# Nanobody mutations at the surface of a bacterial anti-sigma factor antagonist

The nanobody covered a patch of helices and adjoining loops on its target, a bacterial anti-sigma factor antagonist. This surface combined exposed phenylalanines and valines with small polar residues and a few charged side chains.

Target sequence: MEIKLETINNITILNVEGDIFAEDSMKLKDALDKLFQSNKIKVILNLDKTNVISSVGLGVILAALIKFRKYSGDICLCLVKDFVKKVLKTTKVDNIVEAYENVAAAVEALS

Starting nanobody: QVQLQESGGGLVQAGGSLRLSCAASGNSSALIFMGWYRQAPGKEREFVAAIDWDGDAYYADSVKGRFTISRDNAKNTVYLQMNSLKPEDTAVYYCASGGFDYWGQGTQVTVSS

Backbone model:
Amino acid sequence: MEIKLETINNITILNVEGDIFAEDSMKLKDALDKLFQSNKIKVILNLDKTNVISSVGLGVILAALIKFRKYSGDICLCLVKDFVKKVLKTTKVDNIVEAYENVAAAVEALS
Amino acid sequence: QVQLQESGGGLVQAGGSLRLSCAASGNSSALIFMGWYRQAPGKEREFVAAIDWDGDAYYADSVKGRFTISRDNAKNTVYLQMNSLKPEDTAVYYCASGGFDYWGQGTQVTVSS
Repeated sequence: MEIKLETINNITILNVEGDIFAEDSMKLKDALDKLFQSNKIKVILNLDKTNVISSVGLGVILAALIKFRKYSGDICLCLVKDFVKKVLKTTKVDNIVEAYENVAAAVEALS
Repeated sequence: QVQLQESGGGLVQAGGSLRLSCAASGNSSALIFMGWYRQAPGKEREFVAAIDWDGDAYYADSVKGRFTISRDNAKNTVYLQMNSLKPEDTAVYYCASGGFDYWGQGTQVTVSS
């Protein structure tokens, strides 16, 4: 798994390239921690190349989301594939995190 | 505390069919989502298919229309029916569960041309 960053105004986009297995969770956590430490706390996770997310990876996203929201930030998703959508719905994480159809919609929502 | 055992791999000619099974045991919340990955020598693991408890199935584009995933919740068993097999389907096939935190030992599928 690779993570590629983009910035649009004050919003950071993490383009996740590949599936998020348990062994990838530290890489994702480190990226989110660095953004938090830099006060870059409006973040979009682009999951257009992610077929699977592990429970550990999902936990990393949720922990970061809670922390970002305490400081008036947010984390949202975009371009979520069907199986990951089902995982979010079944775990009820879709009640906590918003997912958007594309990057532009997610950027608008965080603006 | 999930155990996964694959079976049904083997050697088959191109165009042929094979059915894989994965017998699972362990805590029921870890068995809600189950699926198959495969790995050819020198390549990264590749997503093949996933199925939820209700039987909704999800497939990689490379296998869609040729492979069918199904499950029998009474037996805690997941199946992968593989039709129209190609040499590029040759790999070790792994069963996975629990958001892919638990993996079986794998079963070899070899498709000869």

Positions are numbered sequentially along each chain, without an antibody numbering scheme. All structures and mutation effects described here came from a model's predictions, and none was measured.

At the start, the nanobody's F33, A50 and Y58 gathered around target F83, and its D52 and D56 formed salt bridges with target K86. Framework residues Y37, R45, F47 and W103 covered the loops bearing target F21 and V52. Each step tested one mutation on the parent, the best design up to that point.

## 1. Position 99 in CDR3

The first mutation was G to L at position 99, where the glycine only grazed target I53, S54 and S55. The variant ranked better and became the parent. The leucine rested against target S54, S55 and V87, while the salt bridge from binder D56 to target K86 disappeared. Filling space that glycine had left empty probably outweighed that loss.

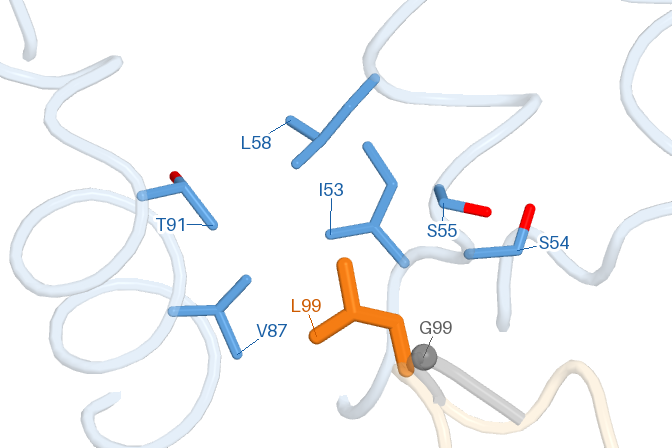
G to L at position 99 near target S54, S55 and V87, with the old side chain gray, the new one orange and target residues blue. Dashes in these pictures mark polar contacts in a single prediction; the text counts only contacts that most of the models share.

## 2. Position 32 in CDR1

Binder I32, which lay just within reach of target T90, was mutated from I to S. By the model, this design was less likely to bind, and the parent stayed. Serine made no consistent contact with the target, suggesting that even a little bulk was useful at this edge.

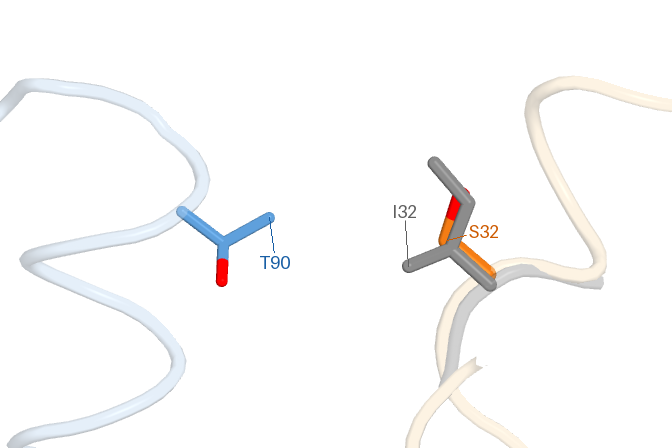
I to S at position 32, beside target T90.

## 3. Position 58 in CDR2

The tyrosine here lay against target D82, F83 and K86, and the mutation was Y to R at position 58. It was predicted to destabilize the complex severely and was dropped. The model could no longer place the nanobody with confidence. Arginine might have paired with target D82, but it plausibly made a poor substitute for an aromatic ring against F83 and brought positive charge close to K86.

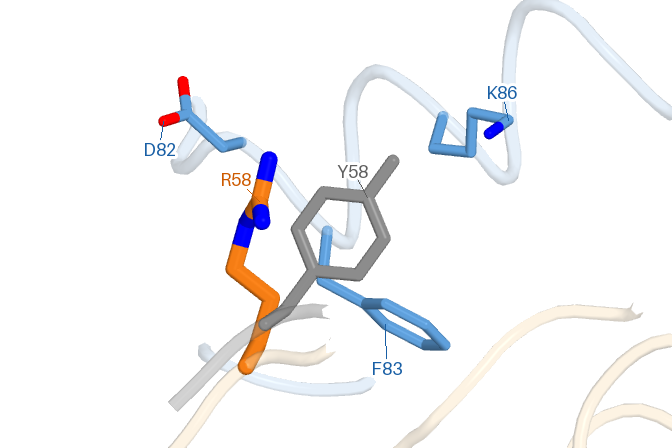
Y to R at position 58, with target D82, F83 and K86.

## 4. Position 50 in CDR2

Next came A to F at position 50, whose methyl group touched target F83. The design ranked far worse than the parent and was discarded. No reliable binding arrangement emerged, so there were no new contacts to interpret. A likely explanation is that the alanine sat in a space too tight for a phenyl ring.

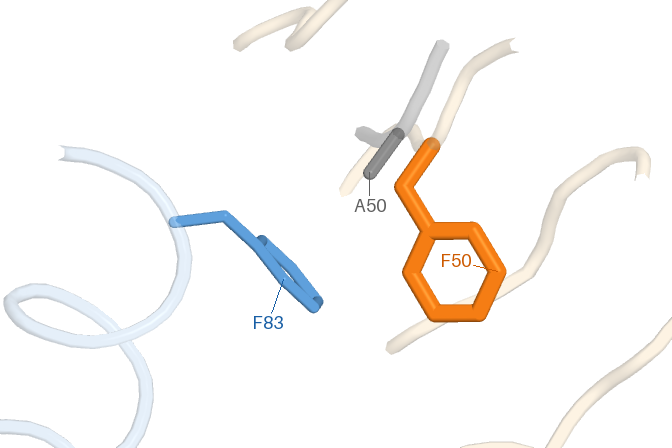
A to F at position 50, next to target F83.

## 5. Position 32 in CDR1

The isoleucine that skimmed target T90 was replaced by an aromatic residue, I to Y at position 32. The ranking hardly moved, and isoleucine was retained. Tyrosine made fuller contact with T90, to no evident benefit. Taken with the serine result, this suggested that the position needed some bulk but was flexible about its shape.

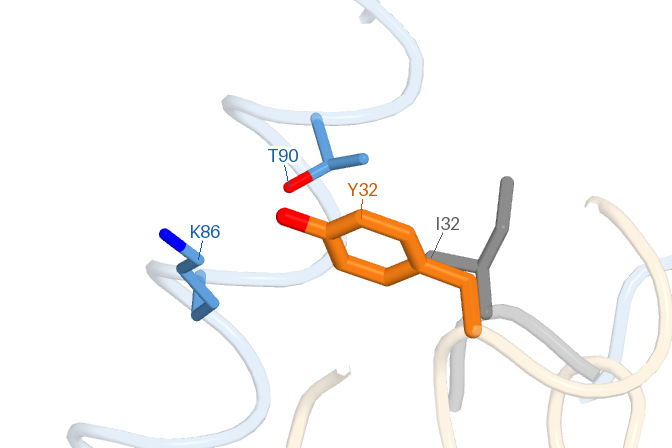
I to Y at position 32, near target K86 and T90.

## 6. Position 98 in CDR3

The mutation G to L at position 98 added a side chain where the parent had no consistent target contact. It was predicted to stabilize the complex greatly, and the variant became the new parent.

The leucine settled against target V52 and F83, and the pose shifted. Binder L99 left target S54, reached T91, and formed hydrogen bonds to S55 through its backbone, including a backbone-to-backbone bond. Binder R45 lost its contact with target F21 and its salt bridge to E23. The gain probably came from burying nonpolar surface between V52 and F83, together with a better seating of the neighboring CDR3 backbone.

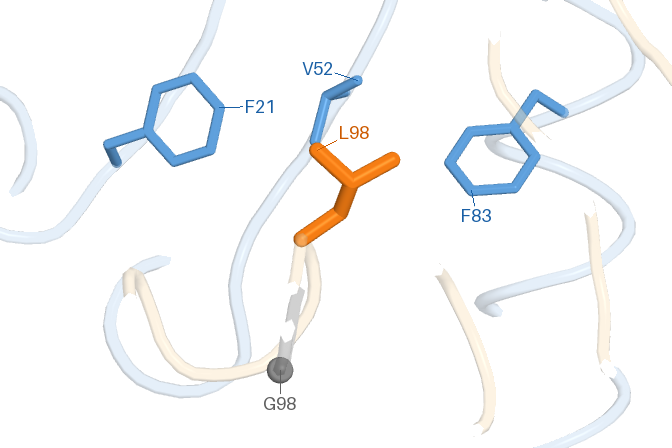
G to L at position 98 among target F21, V52 and F83, with the old binder superimposed on the new pose.

## 7. Position 33 in CDR1

Binder F33 spanned target F83, K86, V87 and T90 along one helix. With F to V at position 33, the nanobody was much less likely to bind, by the model, so phenylalanine stayed. The prediction gave no trustworthy pose. Valine is also hydrophobic, but was presumably too short to cover this stretch of helix.

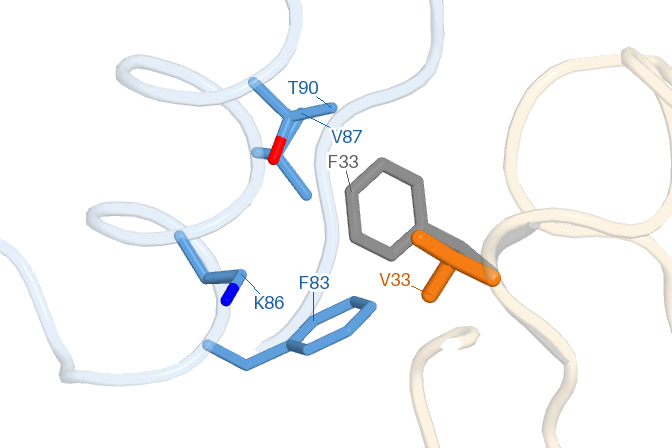
F to V at position 33 facing target F83, K86, V87 and T90, with the variant superimposed on the earlier design's pose.

## 8. Position 98 in CDR3

This step tested L to P at position 98, where leucine touched both target V52 and F83. The variant ranked far below the parent and was set aside. Proline kept V52 but no longer reached F83. Binder Y37 also lost its hydrogen bond and packing with target D19, and binder L99 lost target T91. A shorter side chain and a constrained backbone may both have disturbed the fit.

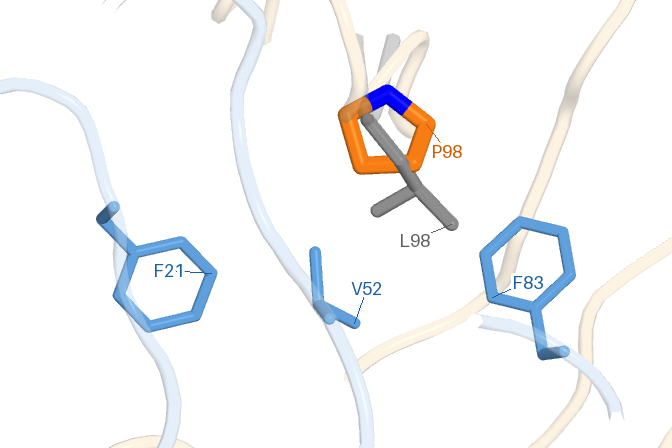
L to P at position 98, with target F21, V52 and F83.

## 9. Position 33 in CDR1

The ring lying across target F83, K86, V87 and T90 was exchanged in the mutation F to L at position 33. Strong destabilization of the complex was predicted, and the parent was unchanged. Leucine held on to F83, V87 and T90 but missed K86, and binder D101 lost contact with target A22. Since neither aliphatic replacement sufficed, the helix seemed to need the reach and flat face of an aromatic ring.

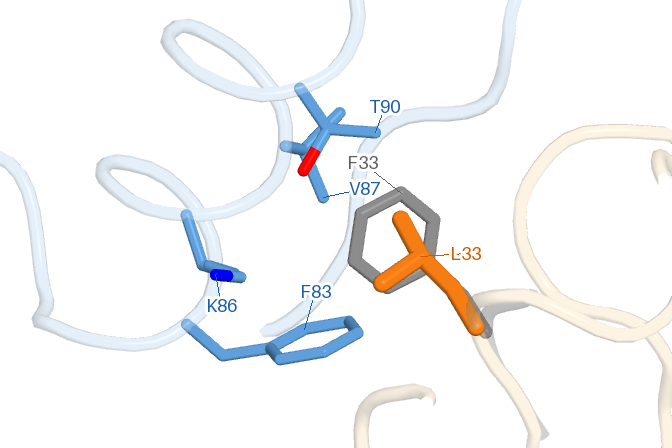
F to L at position 33, against target F83, K86, V87 and T90.

## 10. Position 100 in CDR3

The mutation was F to N at position 100. This phenylalanine had touched target V52 and F83 in the starting design, but now rested only on S55. The variant ranked about level with the parent, which was kept. Asparagine had no lasting target contact; binder L99 regained target S54, while binder D101 lost target A22. The ring apparently contributed little in this pose.

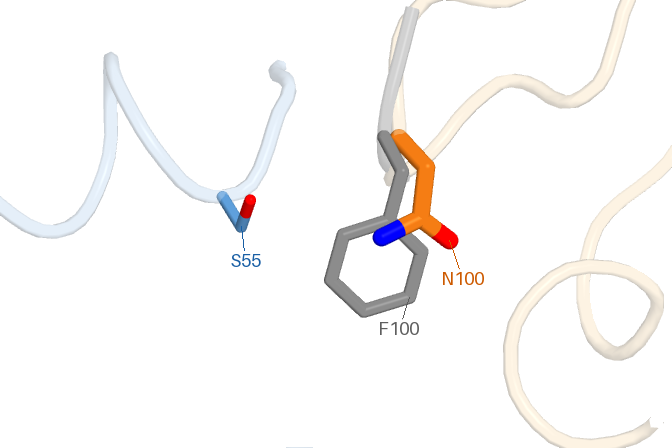
F to N at position 100, near target S55.

## 11. Position 101 in CDR3

Binder D101 packed against target F21 and A22 and formed hydrogen bonds with S54 and the backbone of A22. The mutation D to E at position 101 made binding more likely, by the model, and was carried forward. Glutamate preserved all those interactions and also packed against S54. Its extra methylene probably let the carboxylate reach the same partners with a closer fit.

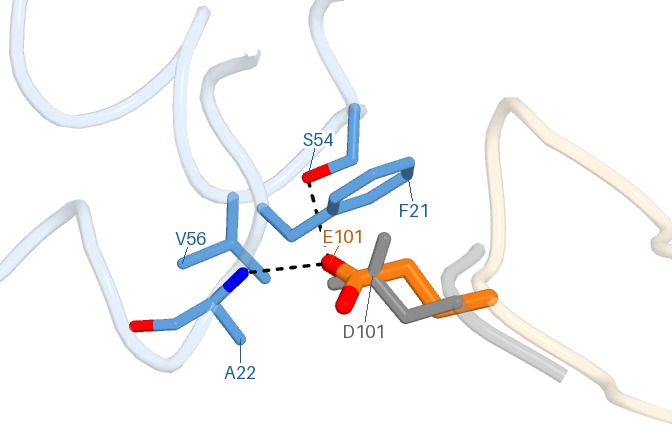
D to E at position 101, with target F21, A22, S54 and V56.

## 12. Position 50 in CDR2

The alanine beside target F83 was changed from A to H at position 50. This ranked worse and was not adopted. Histidine touched target N51, V52 and F83 and made a hydrogen bond to the N51 backbone, while binder L98 gained target F21. However, binder Y37 and F47 both lost target V52, and Y37 stopped packing against D19. The larger residue seemed to make its contacts at the framework's expense.

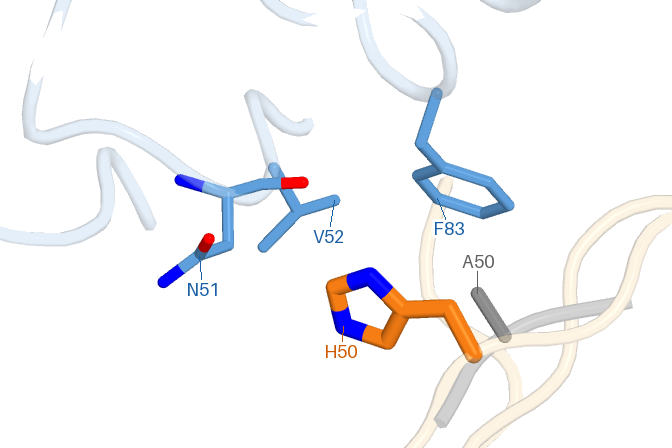
A to H at position 50, among target N51, V52 and F83.

## 13. Position 58 in CDR2

In the current parent, binder Y58 lay against target D82 and F83. The mutation Y to M at position 58 was predicted to destabilize the complex substantially and was rejected. Methionine kept F83 but traded D82 for N51. Binder D56 gained contact with target K86, and binder Y37 lost target V52. As with arginine, a flexible chain apparently could not stand in for the rigid ring.

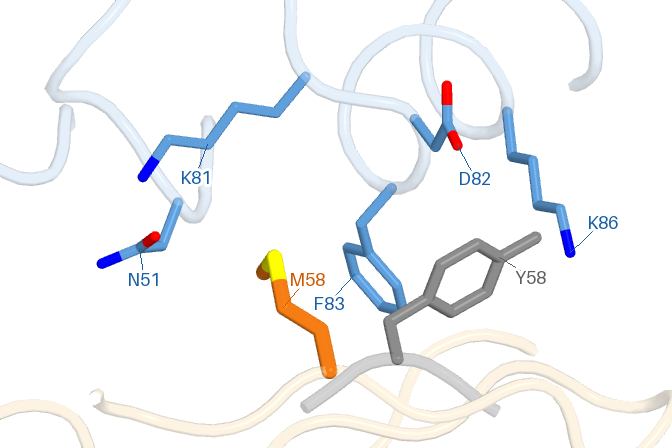
Y to M at position 58, near target N51, D82, F83 and K86.

## 14. Position 99 in CDR3

The next mutation was L to F at position 99. Leucine touched target S54, S55 and T91, with its backbone hydrogen-bonded to S55. Predicted stability was essentially unchanged, and leucine remained. Phenylalanine kept these interactions and extended to target L58 and V87. The site evidently had room for either hydrophobic residue, though the contacts did not explain why the added coverage brought no gain.

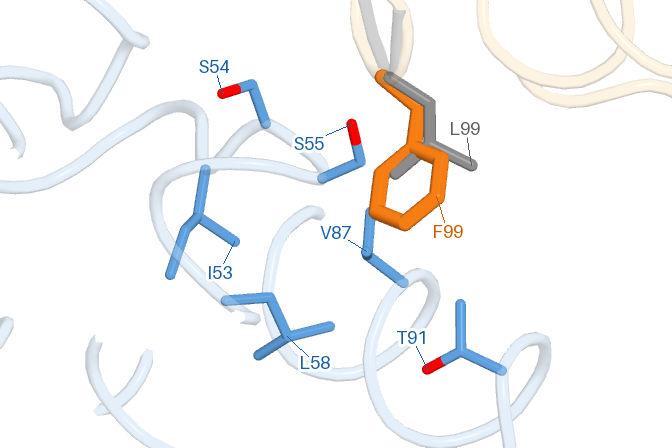
L to F at position 99, with target S54, S55, L58, V87 and T91.

## 15. Position 50 in CDR2

A branched side chain replaced the methyl group touching target F83, through A to I at position 50. The model made this variant far less likely to bind, and alanine stayed. Isoleucine contacted target V52 as well as F83, but binder F47 lost V52. All three larger residues had fared worse than alanine, consistent with crowding. Histidine's hydrogen bond may explain its smaller penalty.

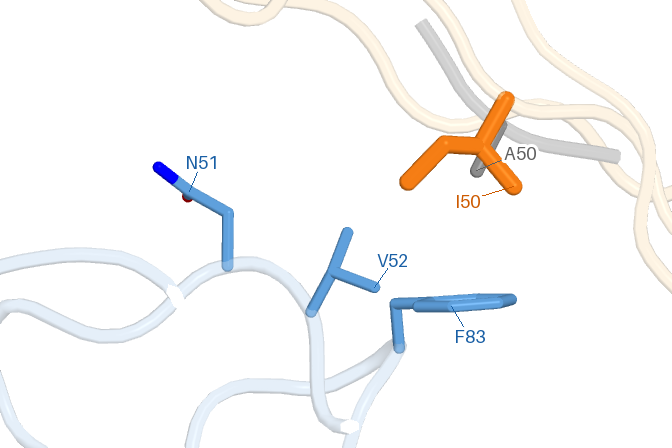
A to I at position 50, beside target N51, V52 and F83.

## 16. Position 101 in CDR3

Binder E101 lay against target F21, A22 and S54, with hydrogen bonds to the latter two. After E to V at position 101, the design ranked worse, so glutamate was retained. Valine touched only F21, and binder L99 lost target T91. Unlike either acidic residue, valine's side chain could not accept hydrogen bonds, which probably accounted for the decline.

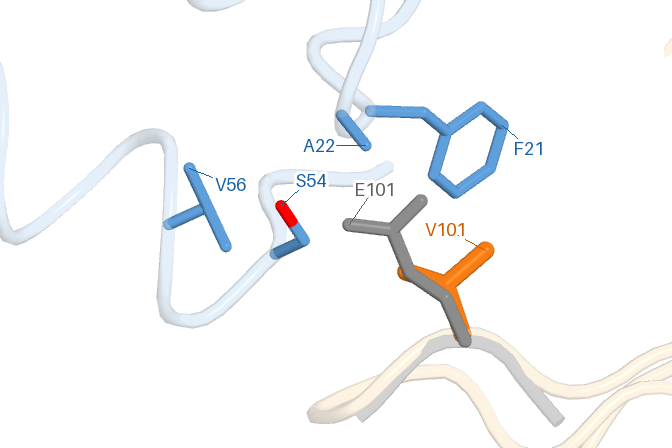
E to V at position 101, with target F21, A22, S54 and V56.

## 17. Position 98 in CDR3

The leucine between target V52 and F83 was mutated from L to Q at position 98. This was predicted to destabilize the complex sharply, and the parent stood. Glutamine touched the same residues, so the contacts alone did not explain the result. Placing a polar amide against nonpolar side chains likely cost it hydrogen bonds to water without supplying new partners.

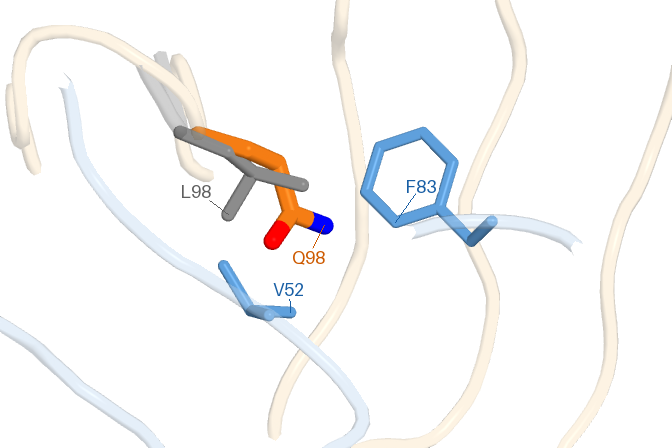
L to Q at position 98, against target V52 and F83.

## The best design and what the target favored

The best design was the one from step 11. It carried three CDR3 mutations: G to L at position 98, G to L at position 99 and D to E at position 101. It ranked far better than the starting nanobody, and its interface was predicted with confidence.

Final nanobody: QVQLQESGGGLVQAGGSLRLSCAASGNSSALIFMGWYRQAPGKEREFVAAIDWDGDAYYADSVKGRFTISRDNAKNTVYLQMNSLKPEDTAVYYCASLLFEYWGQGTQVTVSS

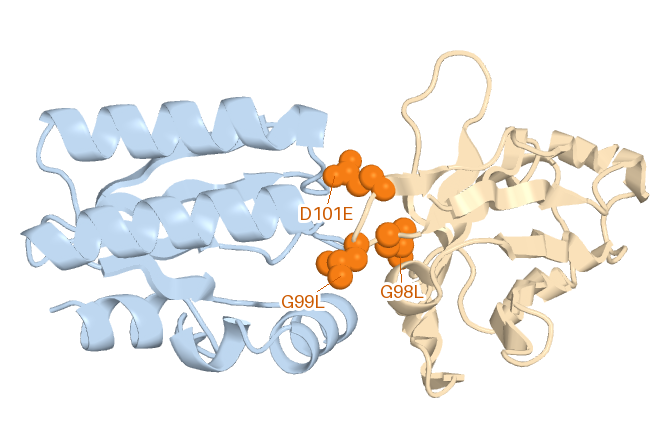
The whole final complex, with the target pale blue, the binder pale orange and the side chains that differ from the start as orange spheres.

The predictions favored a close hydrophobic fit around target F83 and V52. On the binder, that meant aromatic rings at positions 33 and 58, a small alanine at 50, and leucine at 98. Position 99 suited leucine or phenylalanine, with its backbone bonded to target S55. Position 101 did best with an acid reaching target S54 and the A22 backbone, glutamate ranking above aspartate.

Binder position 32 accepted isoleucine or tyrosine, and position 100 tolerated asparagine. Binder Y37, F47 and W103 covered the target's F21 and V52 loops, and binder D52 paired with target K86, but these were never mutated, so their importance remained untested.

The predictions argued against enlarging binder position 50, removing the rings at 33 or 58, putting glycine, proline or glutamine at 98, shrinking 32 to serine, or giving up the hydrogen bonds at 101. Added contacts did not reliably help, particularly when they displaced the framework from target V52.